# Replacements in a minibinder against a UspA domain-containing protein

A loop phenylalanine is the only aromatic residue in the site considered here, on a UspA domain-containing protein from Gammaproteobacteria. The site also includes a valine-rich strand and helices bearing lysines and aliphatic side chains.

Target sequence: MTHGIRRILCCVGLRGDCDLVLDKAVGLALATGAELHVLHAVKSLSNDVVNTLKVNIRDRDVLGGLMQQRLDQAEEELDQRIATFWARHPELREAYGDRQVTRSVLEGYPASVIAHFAKRTGSDMIVLAANKRGFTATYAGKVTKGVIKRARVPVVVVPTRGE

Starting design: MKEELLRKIFSIIEEREEKGKKEGFSFEVDEEDDLIFLTISPDVIVGSSFEGKISPDKEGLRELPEEDLEVILVVKEVYIR

The two are predicted to dock like this:
């Protein structure tokens, strides 16, 4: 029994394959009995892009709808990625049983969104993918370092085969 | 509690060194950003932030908070078994 690990936050990107990071997060949840939540942080549009959209889209309802569509699409894709993961790993699905994997999509600066969400929800550990093979401290990505620096909980970094 | 966790972690490190399995296990300090990285296997690194000075070798593990050490052991447990 692992003392003090009750909530695991798994952060995934939707540009690449998230299978490995989900595999590690589920394995850790099985070993600890911790609850598992999967988060995707949608990077905010730059101020320049937002200002351009506001100038060209004067209807606030249309602009708001466009912004929400980005999040809705990410949510659908995240659901599909989790479903695909379970289909690819029937042994993990069986071991996990009827336990729930919850998920969220949030917009913002990824390192800040991830760290804030972890604190707000009481996560004891964060699992996230690195986008670089041969990961070292010198070559850690900005989002990875930002999460570790802000989150104040241990971060398990899973090097992926690619971005 | 912390001393017991440290004993277990160093026992794992010593066992792997006796078996010649050093590959994929390393301890790195990023002093510019005040970050620590512990590579446990080619697939998994544990990262943490720190305040103050930390030894750049494995003795720096003694300076980590208890919760960091717990995560390290869980990750090792998953990958050892």
């Amino acid at each position: 029994m692992t003392h003090g690990i009750r909530r695991i936050l798994c952060c995934v990107g939707l540009r690449g394959d998230c299978d490995l990071v989900l595999d590690k997060a589920v394995g850790l949840a099985l070993a600890t009995g911790a609850e598992l939540h999967v988060l995707h942080a949608v990077k905010s549009l730059s101020n320049d892009v937002v200002n351009t959209l506001k100038v060209n889209i004067r209807d606030r309802d249309v602009l708001g709808g466009l912004m929400q569509q980005r999040l809705d699409q990410a949510e659908e894709e995240l659901d599909q990625r989790i479903a695909t993961f379970w289909a690819r790993h029937p042994e993990l699905r069986e071991a996990y049983g009827d336990r729930q994997v919850t998920r969220s999509v949030l917009e913002g600066y990824p390192a800040s969104v991830i760290a804030h969400f972890a604190k707000r929800t009481g996560s004891d550990m964060i699992v996230l993918a690195a986008n670089k093979r041969g990961f070292t401290a010198t070559y850690a990505g900005k989002v990875t370092k930002g999460v570790i620096k802000r989150a104040r909980v241990p971060v398990v970094v899973v090097p992926t085969r690619g971005e | 509690m912390k001393e017991e966790l440290l004993r277990k972690i160093f026992s794992i490190i010593e066992e792997r060194e006796e078996k010649g399995k050093k590959e994929g296990f390393s301890f790195e300090v990023d002093e510019e950003d005040d970050l620590i990285f512990l590579t446990i296997s080619p697939d998994v690194i544990v990262g943490s932030s720190f305040e103050g000075k930390i030894s750049p070798d494995k003795e720096g593990l003694r300076e980590l908070p208890e919760e960091d050490l717990e995560v390290i052991l869980v990750v090792k447990e998953v990958y050892i078994r």

The 81-residue binder paired its third strand with the backbone of target Val155 and Val157. Its first two strands faced the target's Phe135 loop and Lys145 helix, while its third helix ran from target Pro154 toward Lys24. All structures and outcomes below were computed, and none was measured in a laboratory. Each mutant was compared with the incumbent, the best design up to that point.

## G47A

G47A improved predicted binding and was carried forward. Binder Gly47, in the third strand, had formed a backbone hydrogen bond with target Val155. Alanine kept it and brought a methyl group against target Ile148. This packing, and alanine's less flexible backbone, probably both helped.

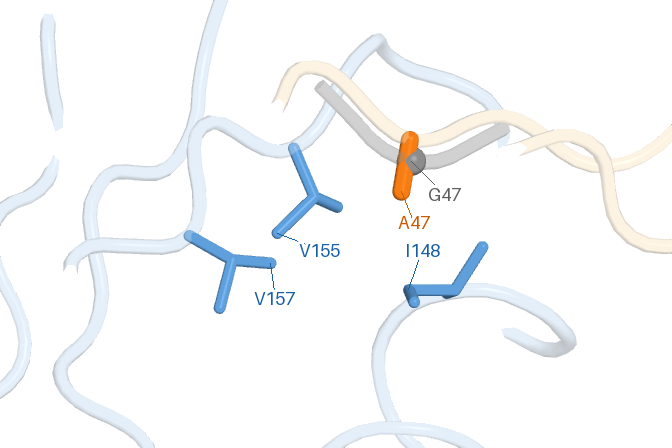
G47A beside target Ile148, Val155 and Val157, with the old side chain gray, the new one orange and target residues blue. Dashes in these pictures mark polar contacts in a single prediction; the discussion ignores those that don't recur across predictions.

## A47M/E67L/V71M

The calculation disfavored A47M/E67L/V71M. Binder Met47 reached target Phe135, Thr144 and Val157, and Leu67 and Met71 found new partners from the third helix. However, binder Phe37 lost target Phe135 and Ile148, and Leu35 lost target Lys149. Met47 may have displaced its neighbors, although its effect was not isolated.

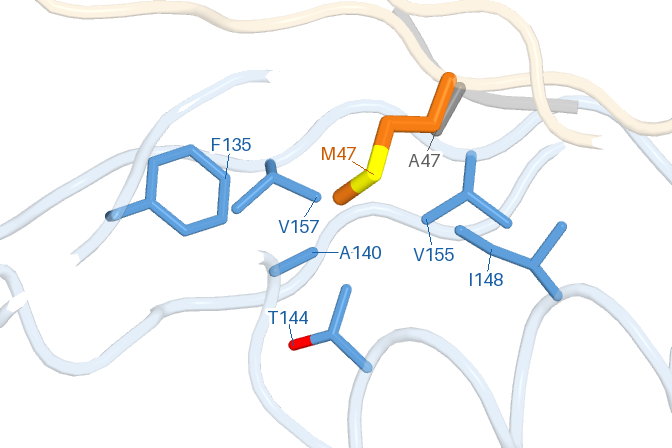
A47M among target Phe135, Thr144, Ile148 and Val157.

## E14R/A47G/S49K/V75T

With E14R/A47G/S49K/V75T, predicted binding was greatly reduced, and the binder could not be placed reliably. Binder Ala47 and Ser49 had both rested against target Ile148, the serine also bonding to its backbone, whereas Glu14 and Val75 had made little or no contact. Disturbance of the pairing strand is a plausible but unproven cause.

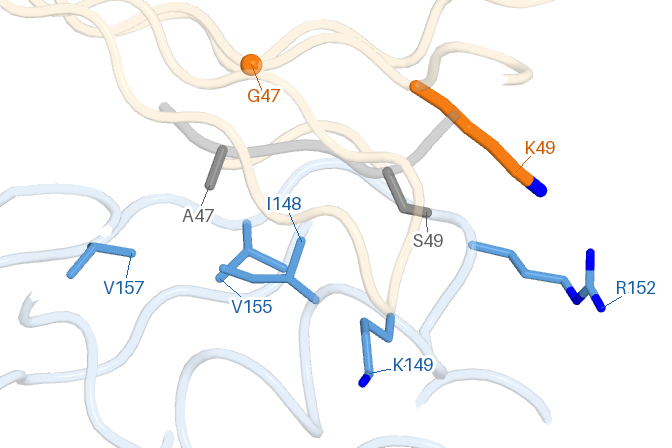
A47G and S49K laid onto the earlier pose, near target Ile148, Lys149 and Arg152.

## I36V/F37Y/D68V/V75T

I36V/F37Y/D68V/V75T was favored and became the incumbent. In the binder's second strand, Val36 made no lasting contact, and Tyr37 kept target Phe135 and Ala137 but lost Ala140 and Ile148. Binder Thr75, like the valine, only grazed the target. Val68 replaced a charge against target Pro154 with a nonpolar group, which may suit the proline ring, but no single replacement can be credited.

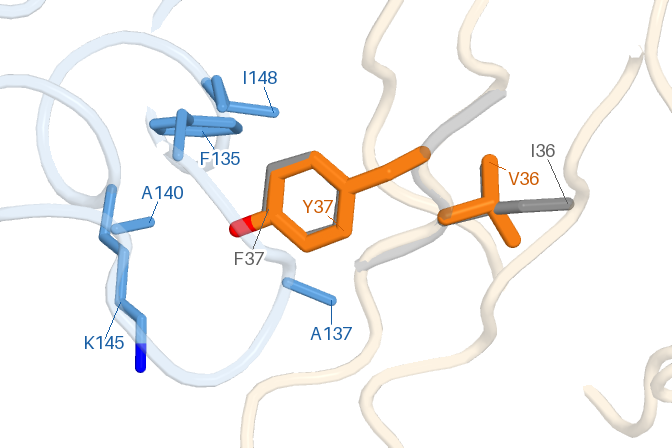
F37Y and I36V with target Phe135, Ala137, Ala140 and Ile148.

## D43E/V46K/E67R

D43E/V46K/E67R was strongly disfavored and yielded no trustworthy pose. All three original binder residues had only brushed the target between Pro154 and Pro159. Lys46, in the pairing strand, may have forced a charge into nonpolar surroundings, but there were no new contacts to confirm this.

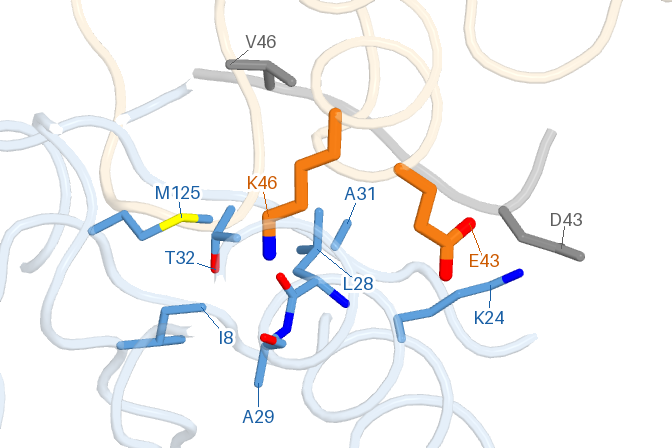
D43E and V46K laid onto the earlier pose, with target Lys24, Leu28 and Met125.

## D30P

D30P sharply reduced predicted binding. Binder Asp30, in the first strand, had formed a salt bridge with target Lys145, whereas proline merely skimmed target Ala137. The bridge from binder Glu51 to target Arg152 also disappeared. Proline lacks both the charge and a backbone amide hydrogen, so strand distortion may have compounded the loss.

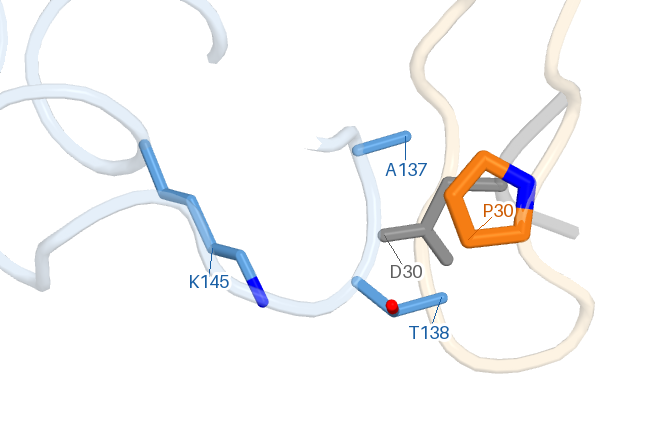
D30P with target Ala137, Thr138 and Lys145.

## Y79F

Predicted binding was improved by Y79F, which was retained. At the end of the binder's third helix, the ring still lay against target Lys24 and Leu28, but the hydrogen bond to the Lys24 backbone was gone. That bond appeared dispensable here, although the contacts do not explain the gain.

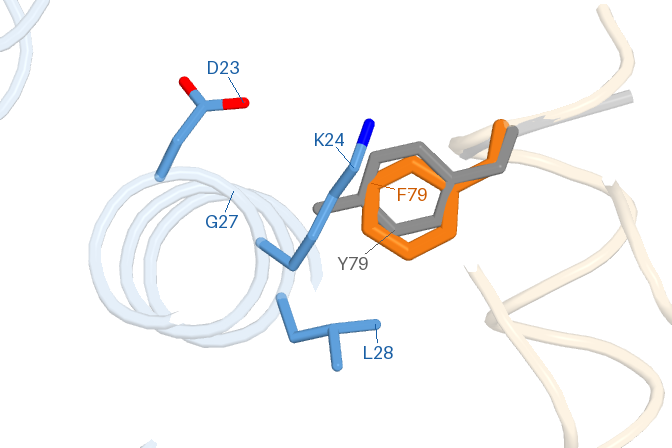
Y79F beside target Asp23, Lys24 and Leu28.

## E28D

E28D was disfavored by the calculation. Binder Glu28, in the first strand, had hydrogen-bonded to the backbone of target Ala137, while aspartate held no steady contact. With the same charge but one methylene fewer, it probably fell short of the loop.

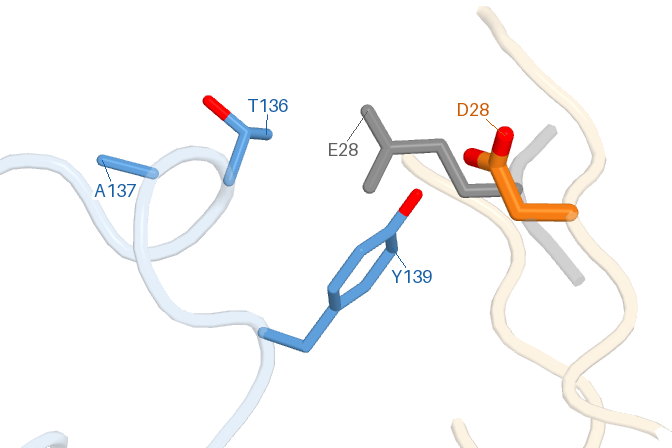
E28D near target Thr136, Ala137 and Tyr139.

## L35V/K76M/F79Y

The calculation favored L35V/K76M/F79Y, making it the incumbent. Binder Val35, in the second strand, kept target Ile148 but gave up leucine's contacts with Lys145 and Lys149. The restored Tyr79 bonded to the backbones of target Asp23 and Lys24, and position 76 stayed off the interface. Valine's preference for strands may have contributed. Because phenylalanine had earlier outperformed tyrosine, the gain cannot simply be assigned to the returning hydroxyl.

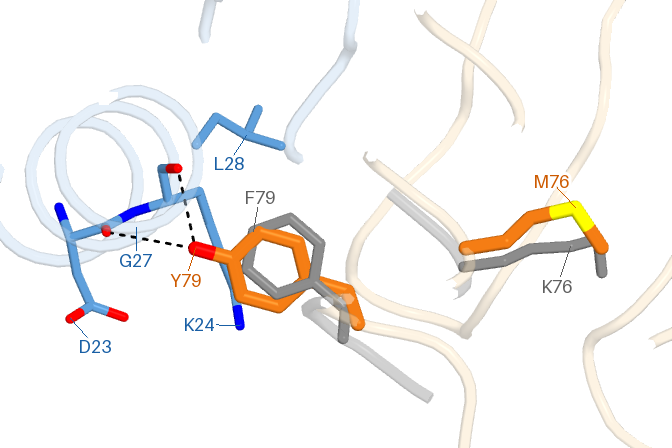
F79Y and K76M with target Asp23, Lys24 and Leu28.

## E28R

E28R left predicted binding essentially unchanged and was not adopted. Binder Glu28 now only brushed the target loop around Ala137, and arginine did likewise, which may explain the tolerance of a charge reversal. Binder Asp30 lost its salt bridge and Tyr37 its contact with target Ile148, without evident cost.

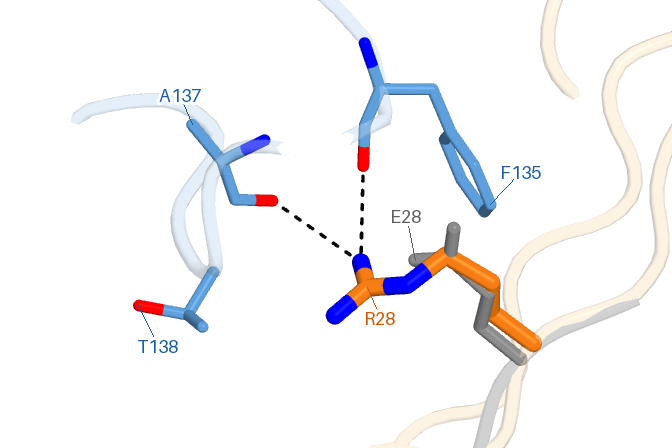
E28R near target Phe135, Ala137 and Thr138.

## Y37F

Y37F was neutral in the calculation, so tyrosine stayed. Both rings lay against target Ala137, Ala140 and Ile148, and phenylalanine also reached Phe135. The shared ring therefore seemed to matter more than the hydroxyl on this nonpolar patch.

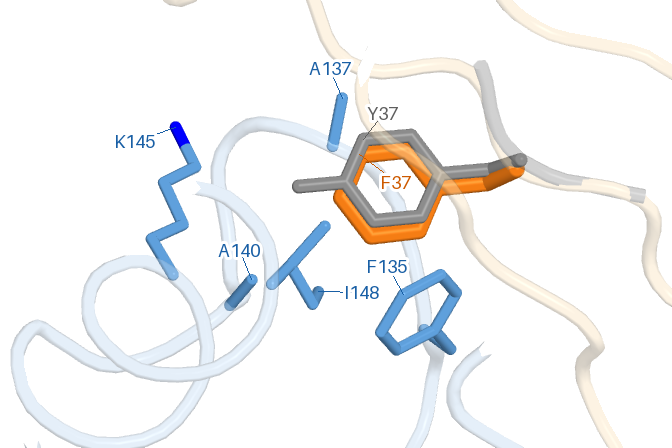
Y37F among target Phe135, Ala137, Ala140 and Ile148.

## V71W

Predicted binding was greatly reduced by V71W. Binder Val71, in the third helix, had nestled among target Ile5, Met125 and Pro154. Tryptophan kept these and added Asp124, but binder Val74 lost target Thr32 and Tyr79 lost its bond to target Asp23. The bulky indole may have levered the helix out of position.

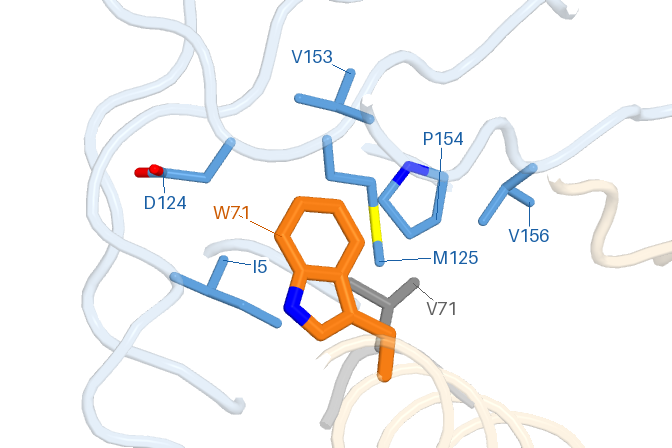
V71W among target Ile5, Asp124, Met125 and Pro154.

## E14R/V71I/T75V/Y79F

The E14R/V71I/T75V/Y79F mutant was disfavored. In the binder, Arg14 stayed off the interface, Ile71 kept valine's partners and Val75 settled against target Val156. Phe79 lost tyrosine's hydrogen bonds and exchanged target Leu28 for Val158. Binder Asp30, Tyr37 and Val44 also lost contacts, suggesting a broader shift that cannot be traced to one replacement.

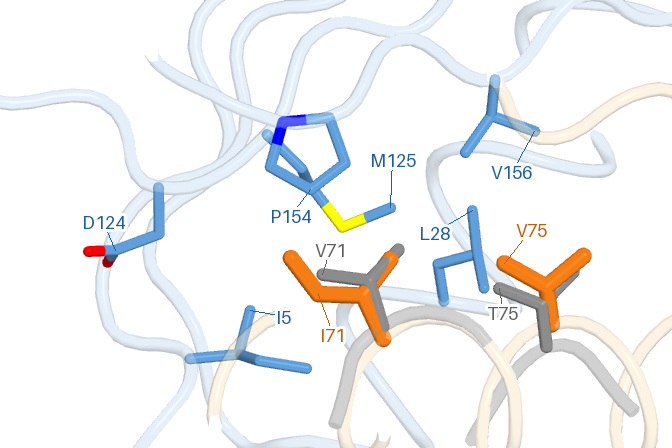
V71I and T75V with target Ile5, Leu28, Met125 and Val156.

## V78F

V78F reduced predicted binding. Binder Val78, in the third helix, had lightly touched target Gly27 and Ala31, and phenylalanine engaged both more fully. The added contact does not explain the result, though these small residues may leave a surface too flat to enclose a ring.

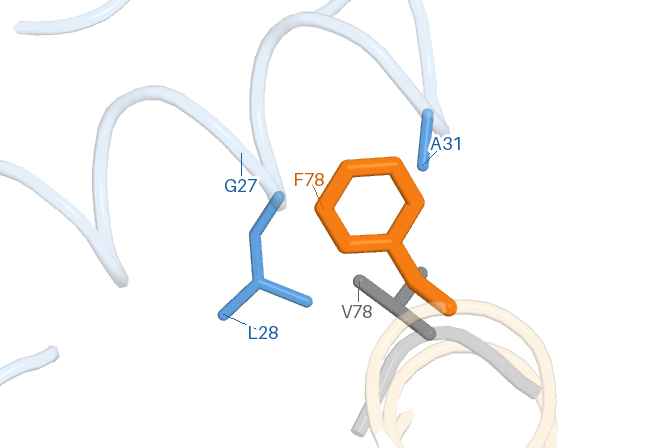
V78F opposite target Gly27, Leu28 and Ala31.

## Y37W/D43V/S48F/Y79L

The calculation strongly disfavored Y37W/D43V/S48F/Y79L. Binder Trp37 reached target Lys145, whose salt bridge with Asp30 vanished, perhaps through crowding. Binder Val43 met target Pro159 as Ile45 lost it, and Phe48 made only glancing contact. Leu79 gave up tyrosine's hydrogen bonds and target Leu28. Any of these changes could have contributed.

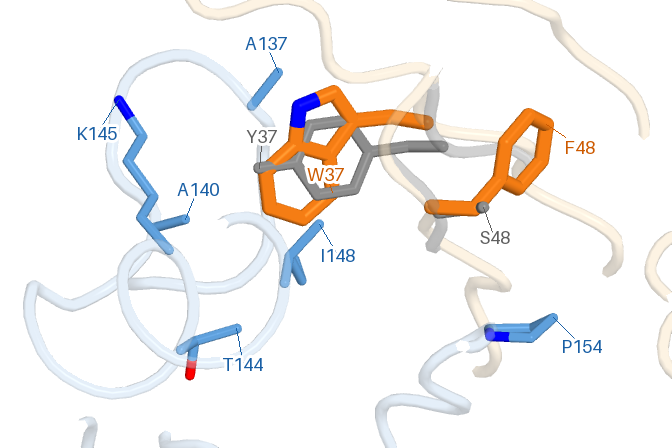
Y37W and S48F with target Ala137, Lys145, Ile148 and Pro154.

## E28F/V35L/V71Q/Y79L

For E28F/V35L/V71Q/Y79L, predicted binding was reduced. Binder Phe28 met target Thr138, Leu35 regained target Lys145 and Lys149, and Gln71 bonded to the backbone of target Asp124. These gains may have been outweighed by placing a polar amide among nonpolar partners, or by losing the hydrogen bonds of binder Tyr79.

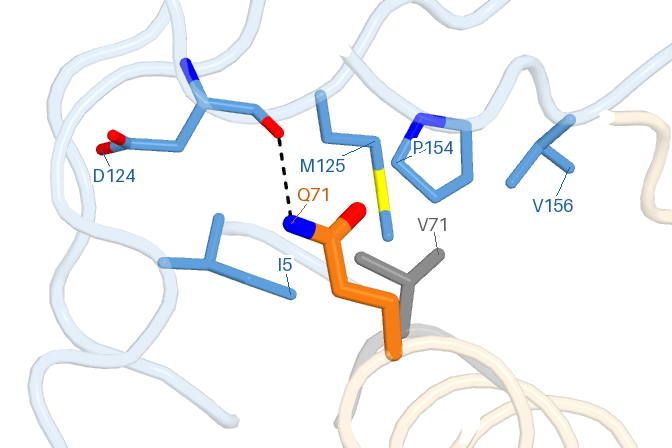
V71Q among target Ile5, Asp124, Met125 and Pro154.

## V44W

V44W was disfavored. Binder Val44, in the third strand, had leaned on target Lys24, and tryptophan extended to target Leu28 and Val156 as well. Binder Tyr79 lost its hydrogen bonds and Tyr37 lost target Ile148. The indole probably competed with Tyr79 for the same surface.

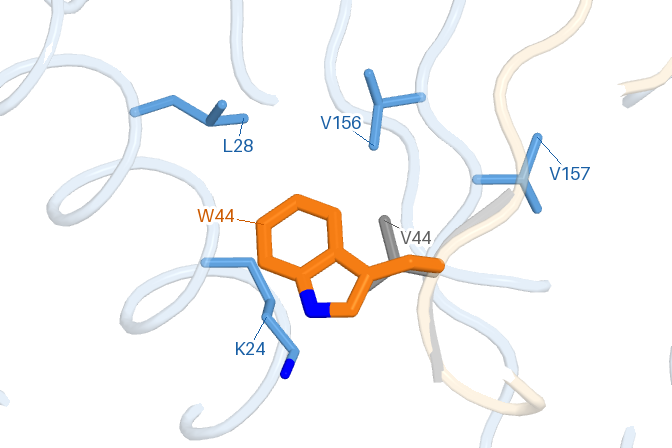
V44W beside target Lys24, Leu28 and Val156.

## The resulting design

The best design overall was the incumbent established by L35V/K76M/F79Y. It differed from the start by L35V/I36V/F37Y/G47A/D68V/V75T/K76M, with greatly improved predicted binding and a confidently modelled interface.

Final sequence: MKEELLRKIFSIIEEREEKGKKEGFSFEVDEEDDVVYLTISPDVIVASSFEGKISPDKEGLRELPEEVLEVILVTMEVYIR

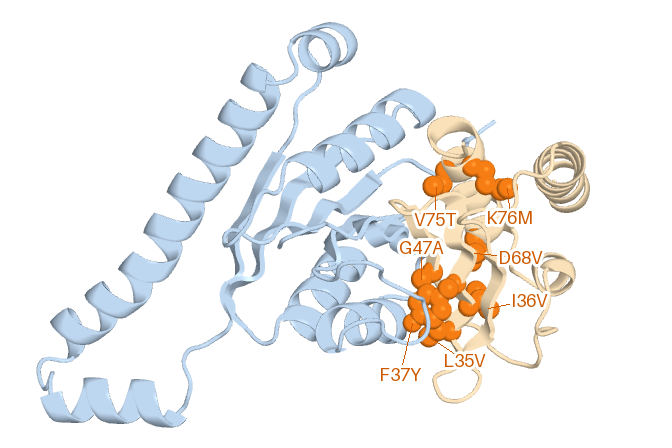
The final complex, with the target pale blue, the binder pale orange and side chains that differ from the start as orange spheres.

## What the target wants from a binder

The predictions favor a binder strand paired with target Val155 and Val157, with Ile45 against target Phe135 and Pro159 and a small alanine at 47 against Ile148. Beside it, they favor Val35 and either tyrosine or phenylalanine at 37. Acidic binder residues at 30, 33 and 51 complement target Lys145, Lys149 and Arg152.

Along the binder's third helix, the favored design places compact valines at 68, 71 and 74, covering target Pro154, Met125, Ile5 and Thr32. An aromatic ring at 79 suits target Lys24 and Leu28, although the value of its hydroxyl remained unsettled.

The predictions argue against proline at binder position 30, aspartate at 28, tryptophan at 44 or 71, and phenylalanine at 78. Lysine in the pairing strand is also suspect, though it was tried only alongside other replacements. Larger side chains repeatedly added contacts while reducing predicted binding, so a close fit appears to count for more than bulk.